Researcher: The surface our 86-residue minibinder covers is a patch of strands and loops on a KTSC domain-containing protein from Deinococcus.

The target: MQRTPVTSSVIKSAGYDPRTRVLEIELHNASVYRYYDLDSEAYQQFLDAPSKGTHLNQMIKPNYIYNEVTSDIEDEENHSLM

The starting binder: MSKKQKKALKELEKLKKQAFLLIKEARKILKARKAKGNDDDAKEFKKFMKKQLKNIIMRMFKIQKKNGLPVDDELLEIIRKVRNLQ

Predicted complex (target, then binder):
């Protein structure tokens, strides 16, 4: 998924695919998370949030199933979380 | 595809079938309890079933990540159905 840089102390980049309804978040610590089944309005609210990090923790994490995903490296020893 | 990945795909298929069946049965039970005016019981059952289904989804995520397998359209559909369980 292609991600675009965002201005945030926590989040490095964000990407959204309206076909799969998946939000993908790259953190500055290099962790990548996928949040599932967000509609386009939920994504727009995230983009418009004054603090994207706060919005992620308060509005997205409690309401959506999510997981930490592997970057394009397929080696299991490189997984730091999950 | 490795032998380990083939085994993981079989386990993922088993878990997907279990999840779809549980969603279908949960919908029937929720509809029946709401129709009988047991709304508080329906709410608690829904909360319990969402938790059980989320555990199955997390188990599928773990298998997928450990084996380099993608999240496919069926898993995305299960996630959607669990979020929208009524």

Modeller: All structures and binding outcomes here are computed predictions, not measurements. Each round mutates the parent sequence, the best binder so far. Mutated residues are the binder's, and those they touch are the target's.

Researcher: In helix 3, I79 packs against target Y36 and I65, and R80 against D37. Are I79S and R80E likely to reinforce the interaction?

Modeller: No, likely undermined severely, with no reliable pose. Serine probably leaves the hydrophobic patch uncovered, and glutamate may repel D37.

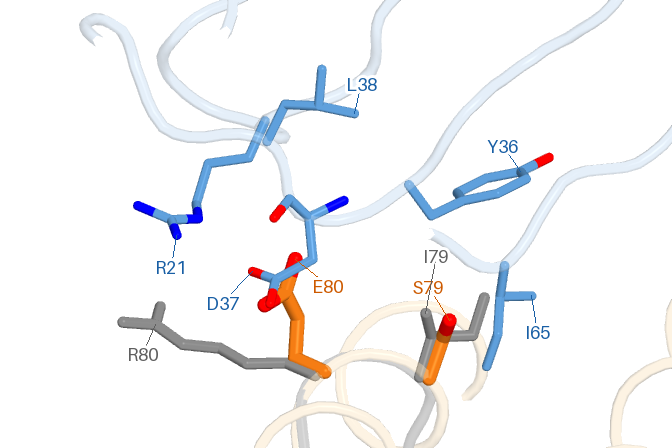
I79S and R80E with target Y36, D37 and I65; old side chains are gray, new ones orange and target residues blue. These views use one predicted model apiece and draw its polar contacts as dashes; the discussion ignores those that don't recur across predictions.

Researcher: R33 in helix 1 and D39 in helix 2 make no steady target contact. Sort R33Y with D39L: stronger binder, weaker binder or no change?

Modeller: A much stronger predicted binder, and the new parent sequence. Neither new residue engages the target, so contacts don't explain the gain.

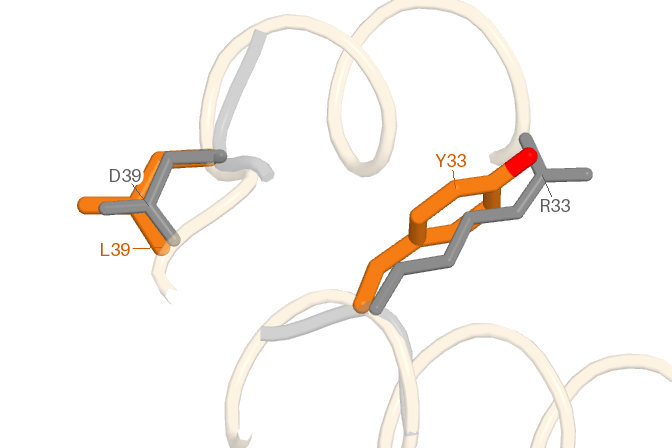
R33Y and D39L, with no target residue near enough to draw.

Researcher: Helix 2's I57 rests on target I65, K62 has no steady partner, and I79 covers Y36 and I65. Do I57L, K62E and I79T help or hurt?

Modeller: They hurt predicted binding badly, leaving no dependable pose. Threonine may be too small and polar for that patch, though any of the three could be responsible.

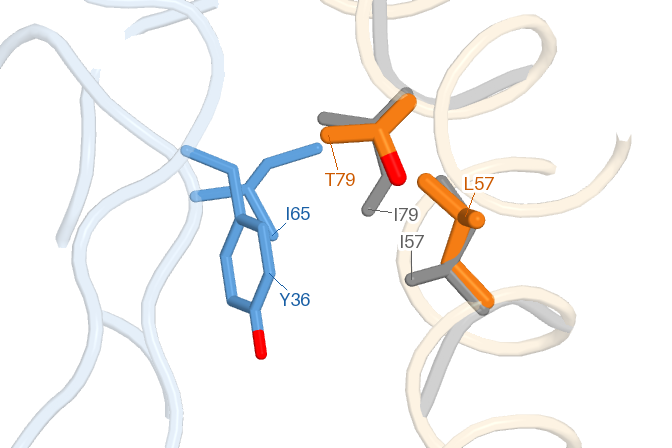
I79T and I57L with target Y36 and I65.

Researcher: V71, in the loop before helix 3, grazes target Y36, while K62 lacks a partner. Does the K62V, V71A variant bind more tightly?

Modeller: No, predicted binding is far weaker. The pose shifts and neither residue holds a contact. Alanine is probably too short to reach Y36.

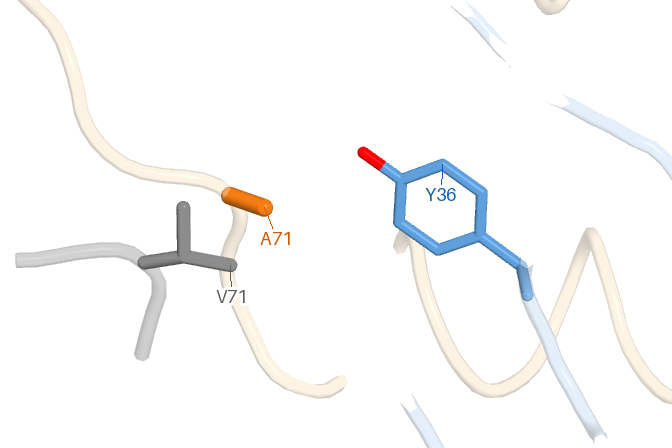
V71A with target Y36.

Researcher: Helix 3's R83 salt-bridges target D37, hydrogen-bonds to N63's backbone and packs on Y64, near the like-charged R21. Describe predicted affinity after R83M with K62I, at that contact-free lysine.

Modeller: It falls steeply, and no convincing pose emerges. Methionine keeps much of the length but cannot replace the charge or hydrogen bonding.

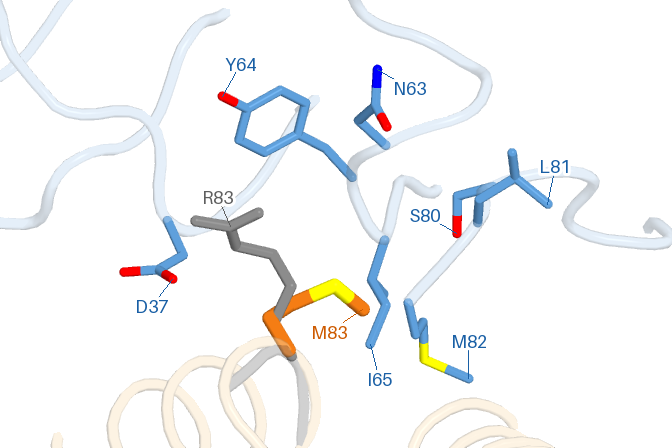
R83M with target D37, N63 and Y64.

Researcher: In helix 2, K50 has no steady contact and K65 hydrogen-bonds to target E68's backbone. I79 covers Y36 and I65. Would K50E, K65S and I79R reinforce binding?

Modeller: No, likely much undermined, with the placement uncertain. Arginine puts charge on a hydrophobic patch, and serine may not reach E68.

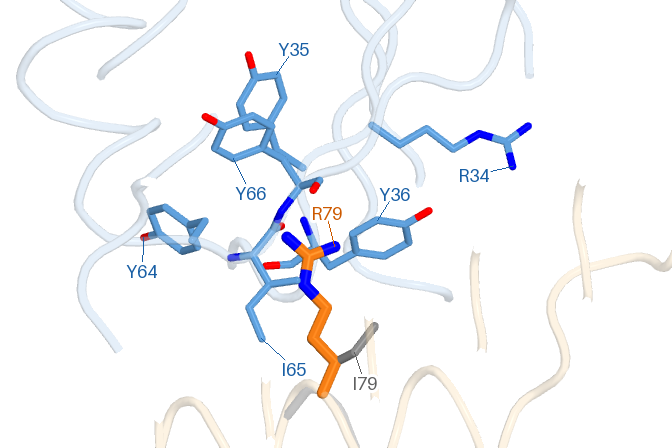
I79R with target Y36 and I65.

Researcher: In helix 3, L76 packs on target T20 and Y36, R83 pairs with D37, and N84 brushes D37. Which bin for L76A, R83H and N84K?

Modeller: A far weaker predicted binder. H83 hydrogen-bonds to D37 and I65's backbone, and V71 settles on Y36, but A76 and K84 hold nothing. Losing the leucine packing and salt bridge probably outweighs those gains.

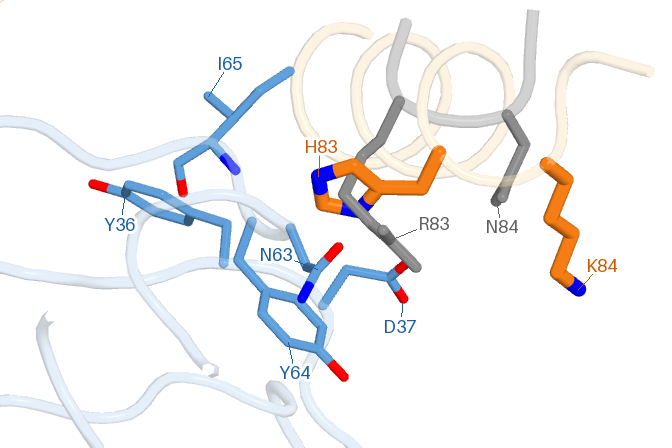
R83H and N84K with target D37, Y64 and I65.

Researcher: Helix 2's K54 has no steady partner, V71 grazes target Y36, and I79 covers Y36 and I65. Do K54Y, V71F and I79R help or hurt?

Modeller: They hurt greatly in the prediction, which finds no trustworthy pose. Charge at 79 is again a suspect, and the rings may crowd the interface.

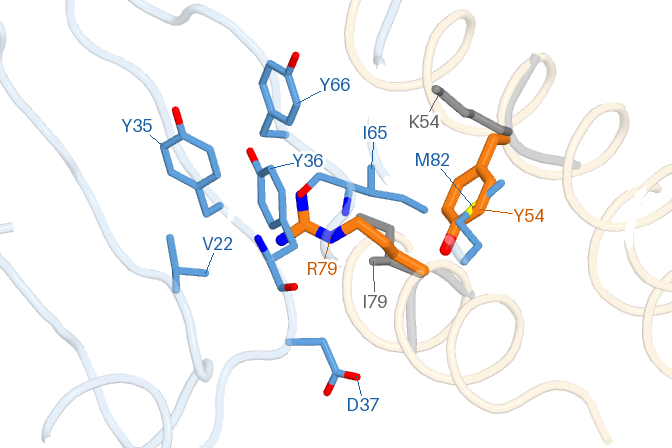
I79R and K54Y with target Y36 and I65.

Researcher: Take K62W, away from any steady contact, and R83E, at the salt bridge to target D37. Is binding tighter?

Modeller: No, it is predicted to be far weaker, without a settled pose. Glutamate plausibly turns attraction to D37 into repulsion.

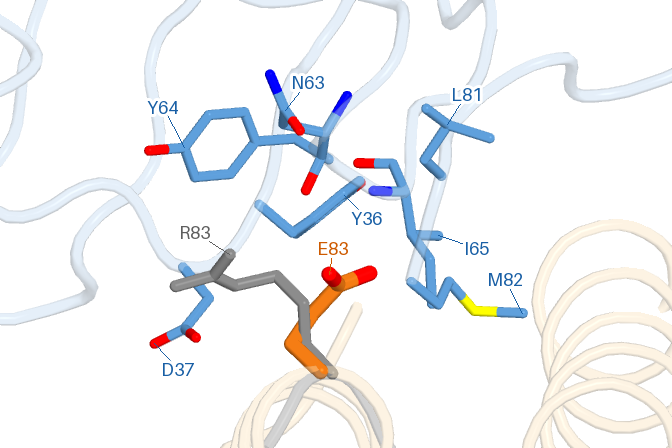
R83E with target D37, N63 and Y64.

Researcher: In helix 2, K54 lacks a partner and Q64 just reaches target N67. What do K54Y and Q64R do to predicted affinity?

Modeller: It falls. Y54 only skims target I65 and R64 loses N67, changes too modest to explain the drop clearly.

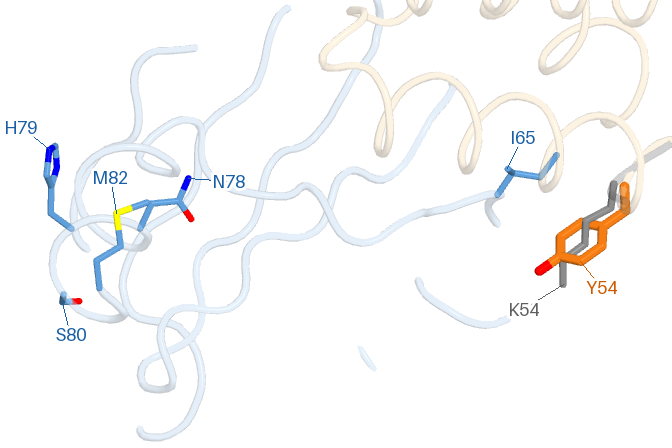
K54Y with target I65.

Researcher: Helix 2's M58 lightly touches target I65 and Y66, and loop residue P70 has no steady contact. Are M58N and P70E likely to reinforce the interaction?

Modeller: Yes, likely reinforced, and both join the parent sequence. N58 makes no steady contact, but E70 salt-bridges target R34. Binder V71 now packs on Y36, and V82 and R83 on I65. The charge pair may seat the loop, though neither mutation is isolated.

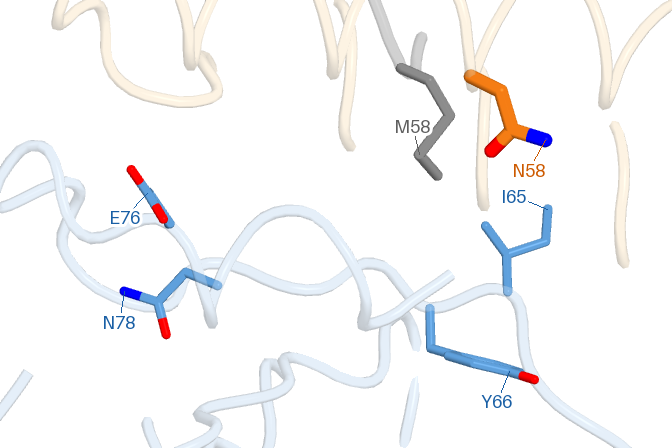
M58N with target I65 and Y66.

Researcher: Now K65 grazes target E68 and T70, and helix 3's D73 salt-bridges R19. Stronger, weaker or unchanged with K65R and D73P?

Modeller: Much weaker, as modelled. R65 hydrogen-bonds to the E68 and S71 backbones and pairs with D72, but the pose shifts. The bridges to R19 and R34 go, as does packing by binder V71 on Y36 and R83 on I65. Arginine may pull the binder aside, or proline may reshape the helix's start.

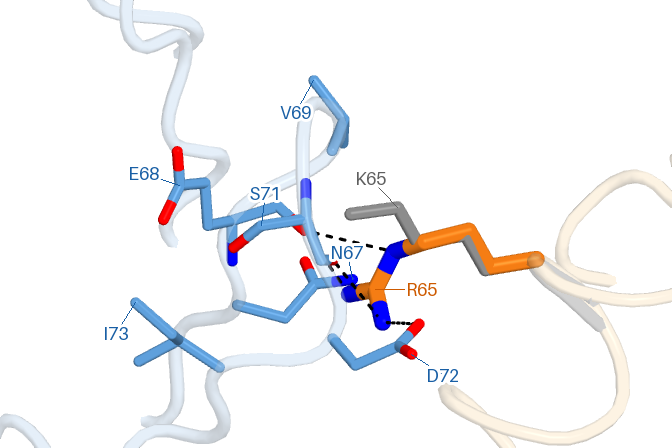
K65R with target E68, S71 and D72.

Researcher: I57 rests on target I65, and R80 on D37. Do I57L and R80L help or hurt?

Modeller: They hurt predicted binding greatly. L57 moves to target L81, L80 hardly reaches D37, and the V71 and D73 contacts disappear. Leucine's different branching may fit I65 poorly, and it offers D37 no charge.

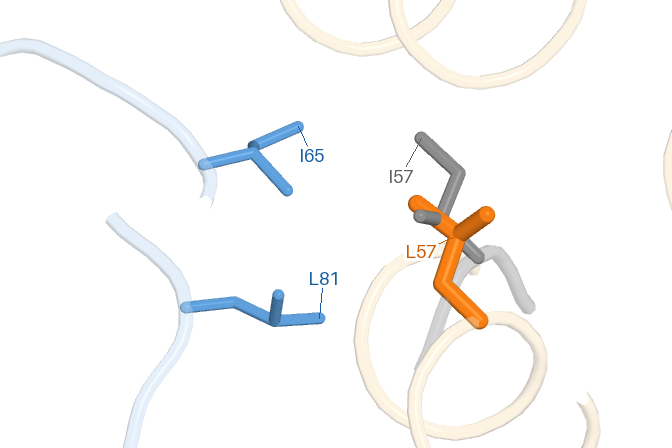
I57L with target I65 and L81.

Researcher: K54 now lies against target I65, and L76 against T20 and Y36. Do K54F and L76N give tighter binding?

Modeller: No, expect far weaker binding, with no clear pose. Polar asparagine probably cannot replace leucine's packing, and phenylalanine may be too bulky.

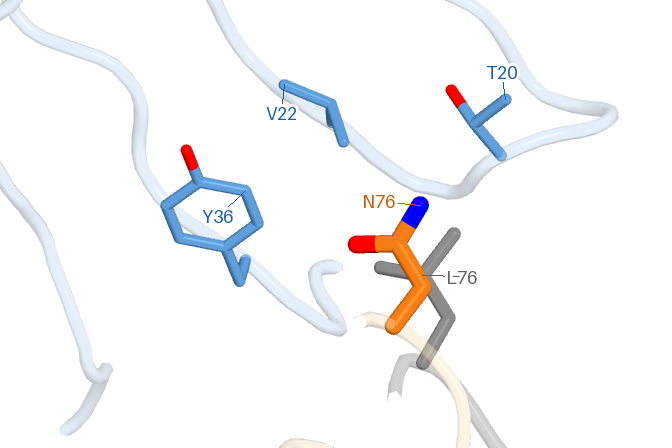
L76N with target T20, V22 and Y36.

Researcher: Helix 2's F61 packs on target Y36, I65 and N67, K65 grazes E68 and T70, and L76 meets T20 and Y36. How does predicted affinity respond to F61Y, K65M and L76I?

Modeller: It drops sharply, and the pose is unresolved. A snug interface may reject even an added hydroxyl or moved branch, and methionine cannot donate lysine's hydrogen bonds.

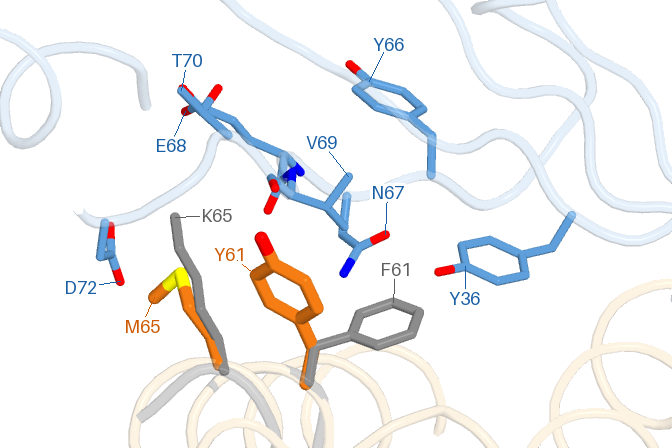
F61Y and K65M with target Y36, N67 and E68.

Researcher: K54 lies on target I65, D73 pairs with R19, and N84 brushes D37. Would K54L, D73A and N84H reinforce the interaction?

Modeller: Yes, likely reinforced, and all three enter the parent sequence. L54 packs on I65, H84 hydrogen-bonds to D37, and A73 gives up the bridge. Leucine may suit I65 better than lysine or the rings, but the credit cannot be divided.

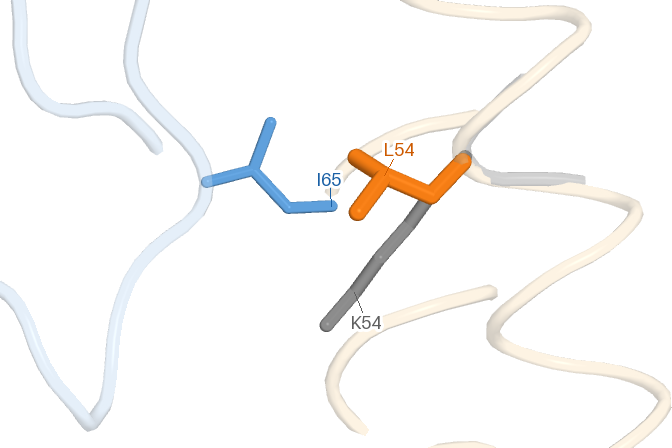
K54L with target I65.

Researcher: N58 skims target Y66, and I79 covers Y36 and I65. Which bin for N58T and I79P?

Modeller: A weaker predicted binder. T58 hydrogen-bonds to N67, but P79 only grazes Y36, D37 and I65. The pose shifts, taking binder I57 and F61 off I65 and bringing L54 and I57 onto Y36. Proline probably disturbs helix 3.

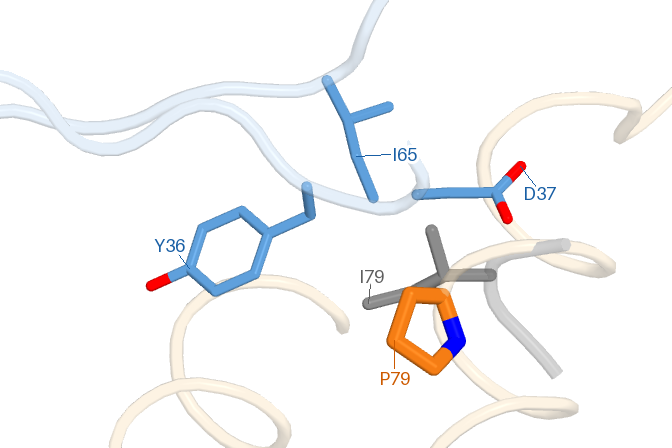
I79P with target Y36, D37 and I65.

Researcher: I57 rests on target I65, F61 spans Y36, I65 and N67, and E70 pairs with R34. Do I57L, F61Y and E70D help or hurt?

Modeller: They hurt predicted binding severely. The binder docks differently, with L57 on Y36, Y61 on T20, V22 and R34, and D70 paired with R19. Exact shape and reach seem to matter.

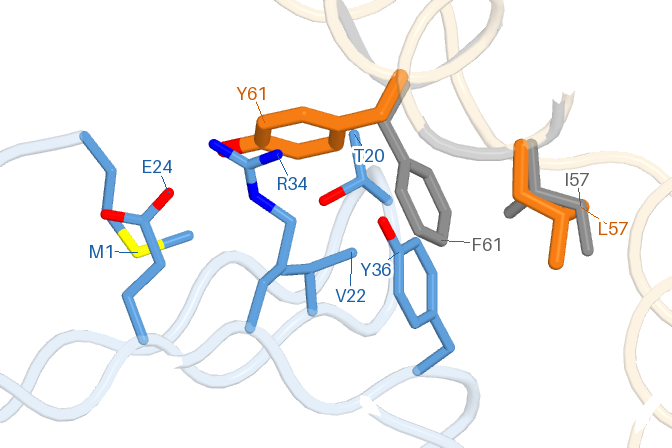
F61Y and I57L with target T20, V22, R34 and Y36.

Researcher: R80 leans on target D37. R83 salt-bridges D37, hydrogen-bonds to the D37 and N63 backbones, and packs on Y64 and I65. Is the R80K, R83L variant tighter?

Modeller: No, far weaker in the prediction, with no credible pose. Lysine preserves charge at 80, but leucine cannot make R83's polar contacts, the likelier loss.

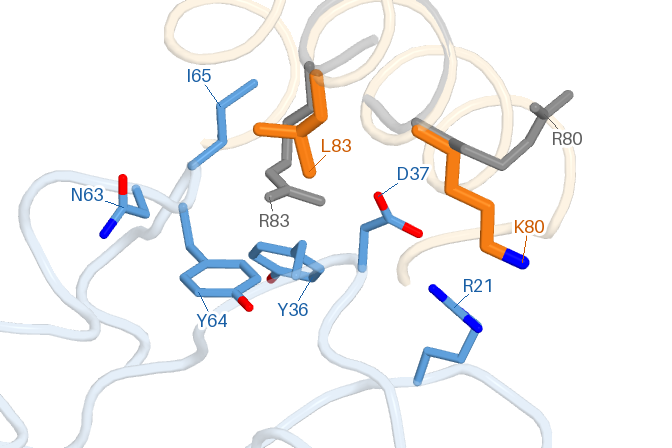
R83L and R80K with target D37, N63 and Y64.

Researcher: Which design is best overall?

Modeller: The one carrying R33Y, D39L, K54L, M58N, P70E, D73A and N84H. Its interface is confidently modelled, and its predicted binding is far stronger than at the start.

Its sequence: MSKKQKKALKELEKLKKQAFLLIKEARKILKAYKAKGNLDDAKEFKKFMKKQLLNIINRMFKIQKKNGLEVDAELLEIIRKVRHLQ

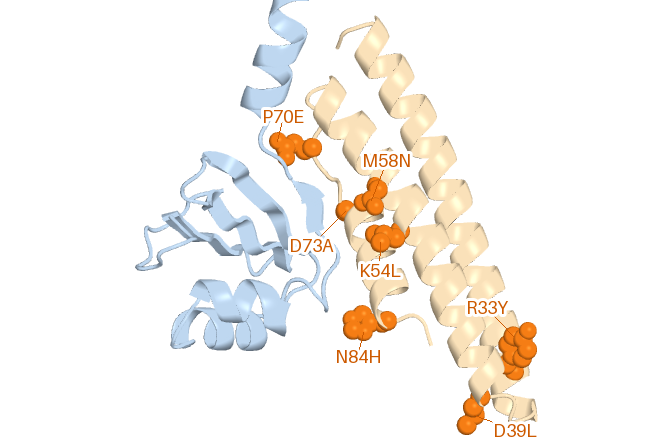
The final complex, target pale blue and binder pale orange, with side chains changed from the start as orange spheres.

Researcher: What does this target want from a binder?

Modeller: The predictions favor hydrophobic cover for target Y36 and I65, supplied by binder L54, I57, F61, V71, L76, I79 and V82. Around it they favor polar partners: R83, R80 and H84 for target D37, E70 for R34, and K65 for the backbone of E68 and T70. Y33 and L39 are worth keeping, for reasons unexplained.

They disfavor small, polar or charged residues in the hydrophobic cover, rings at 54, proline at 79 and replacing R83. Even variants containing I57L, F61Y or L76I fare poorly. Every round combines mutations, however, so each preference is an inference.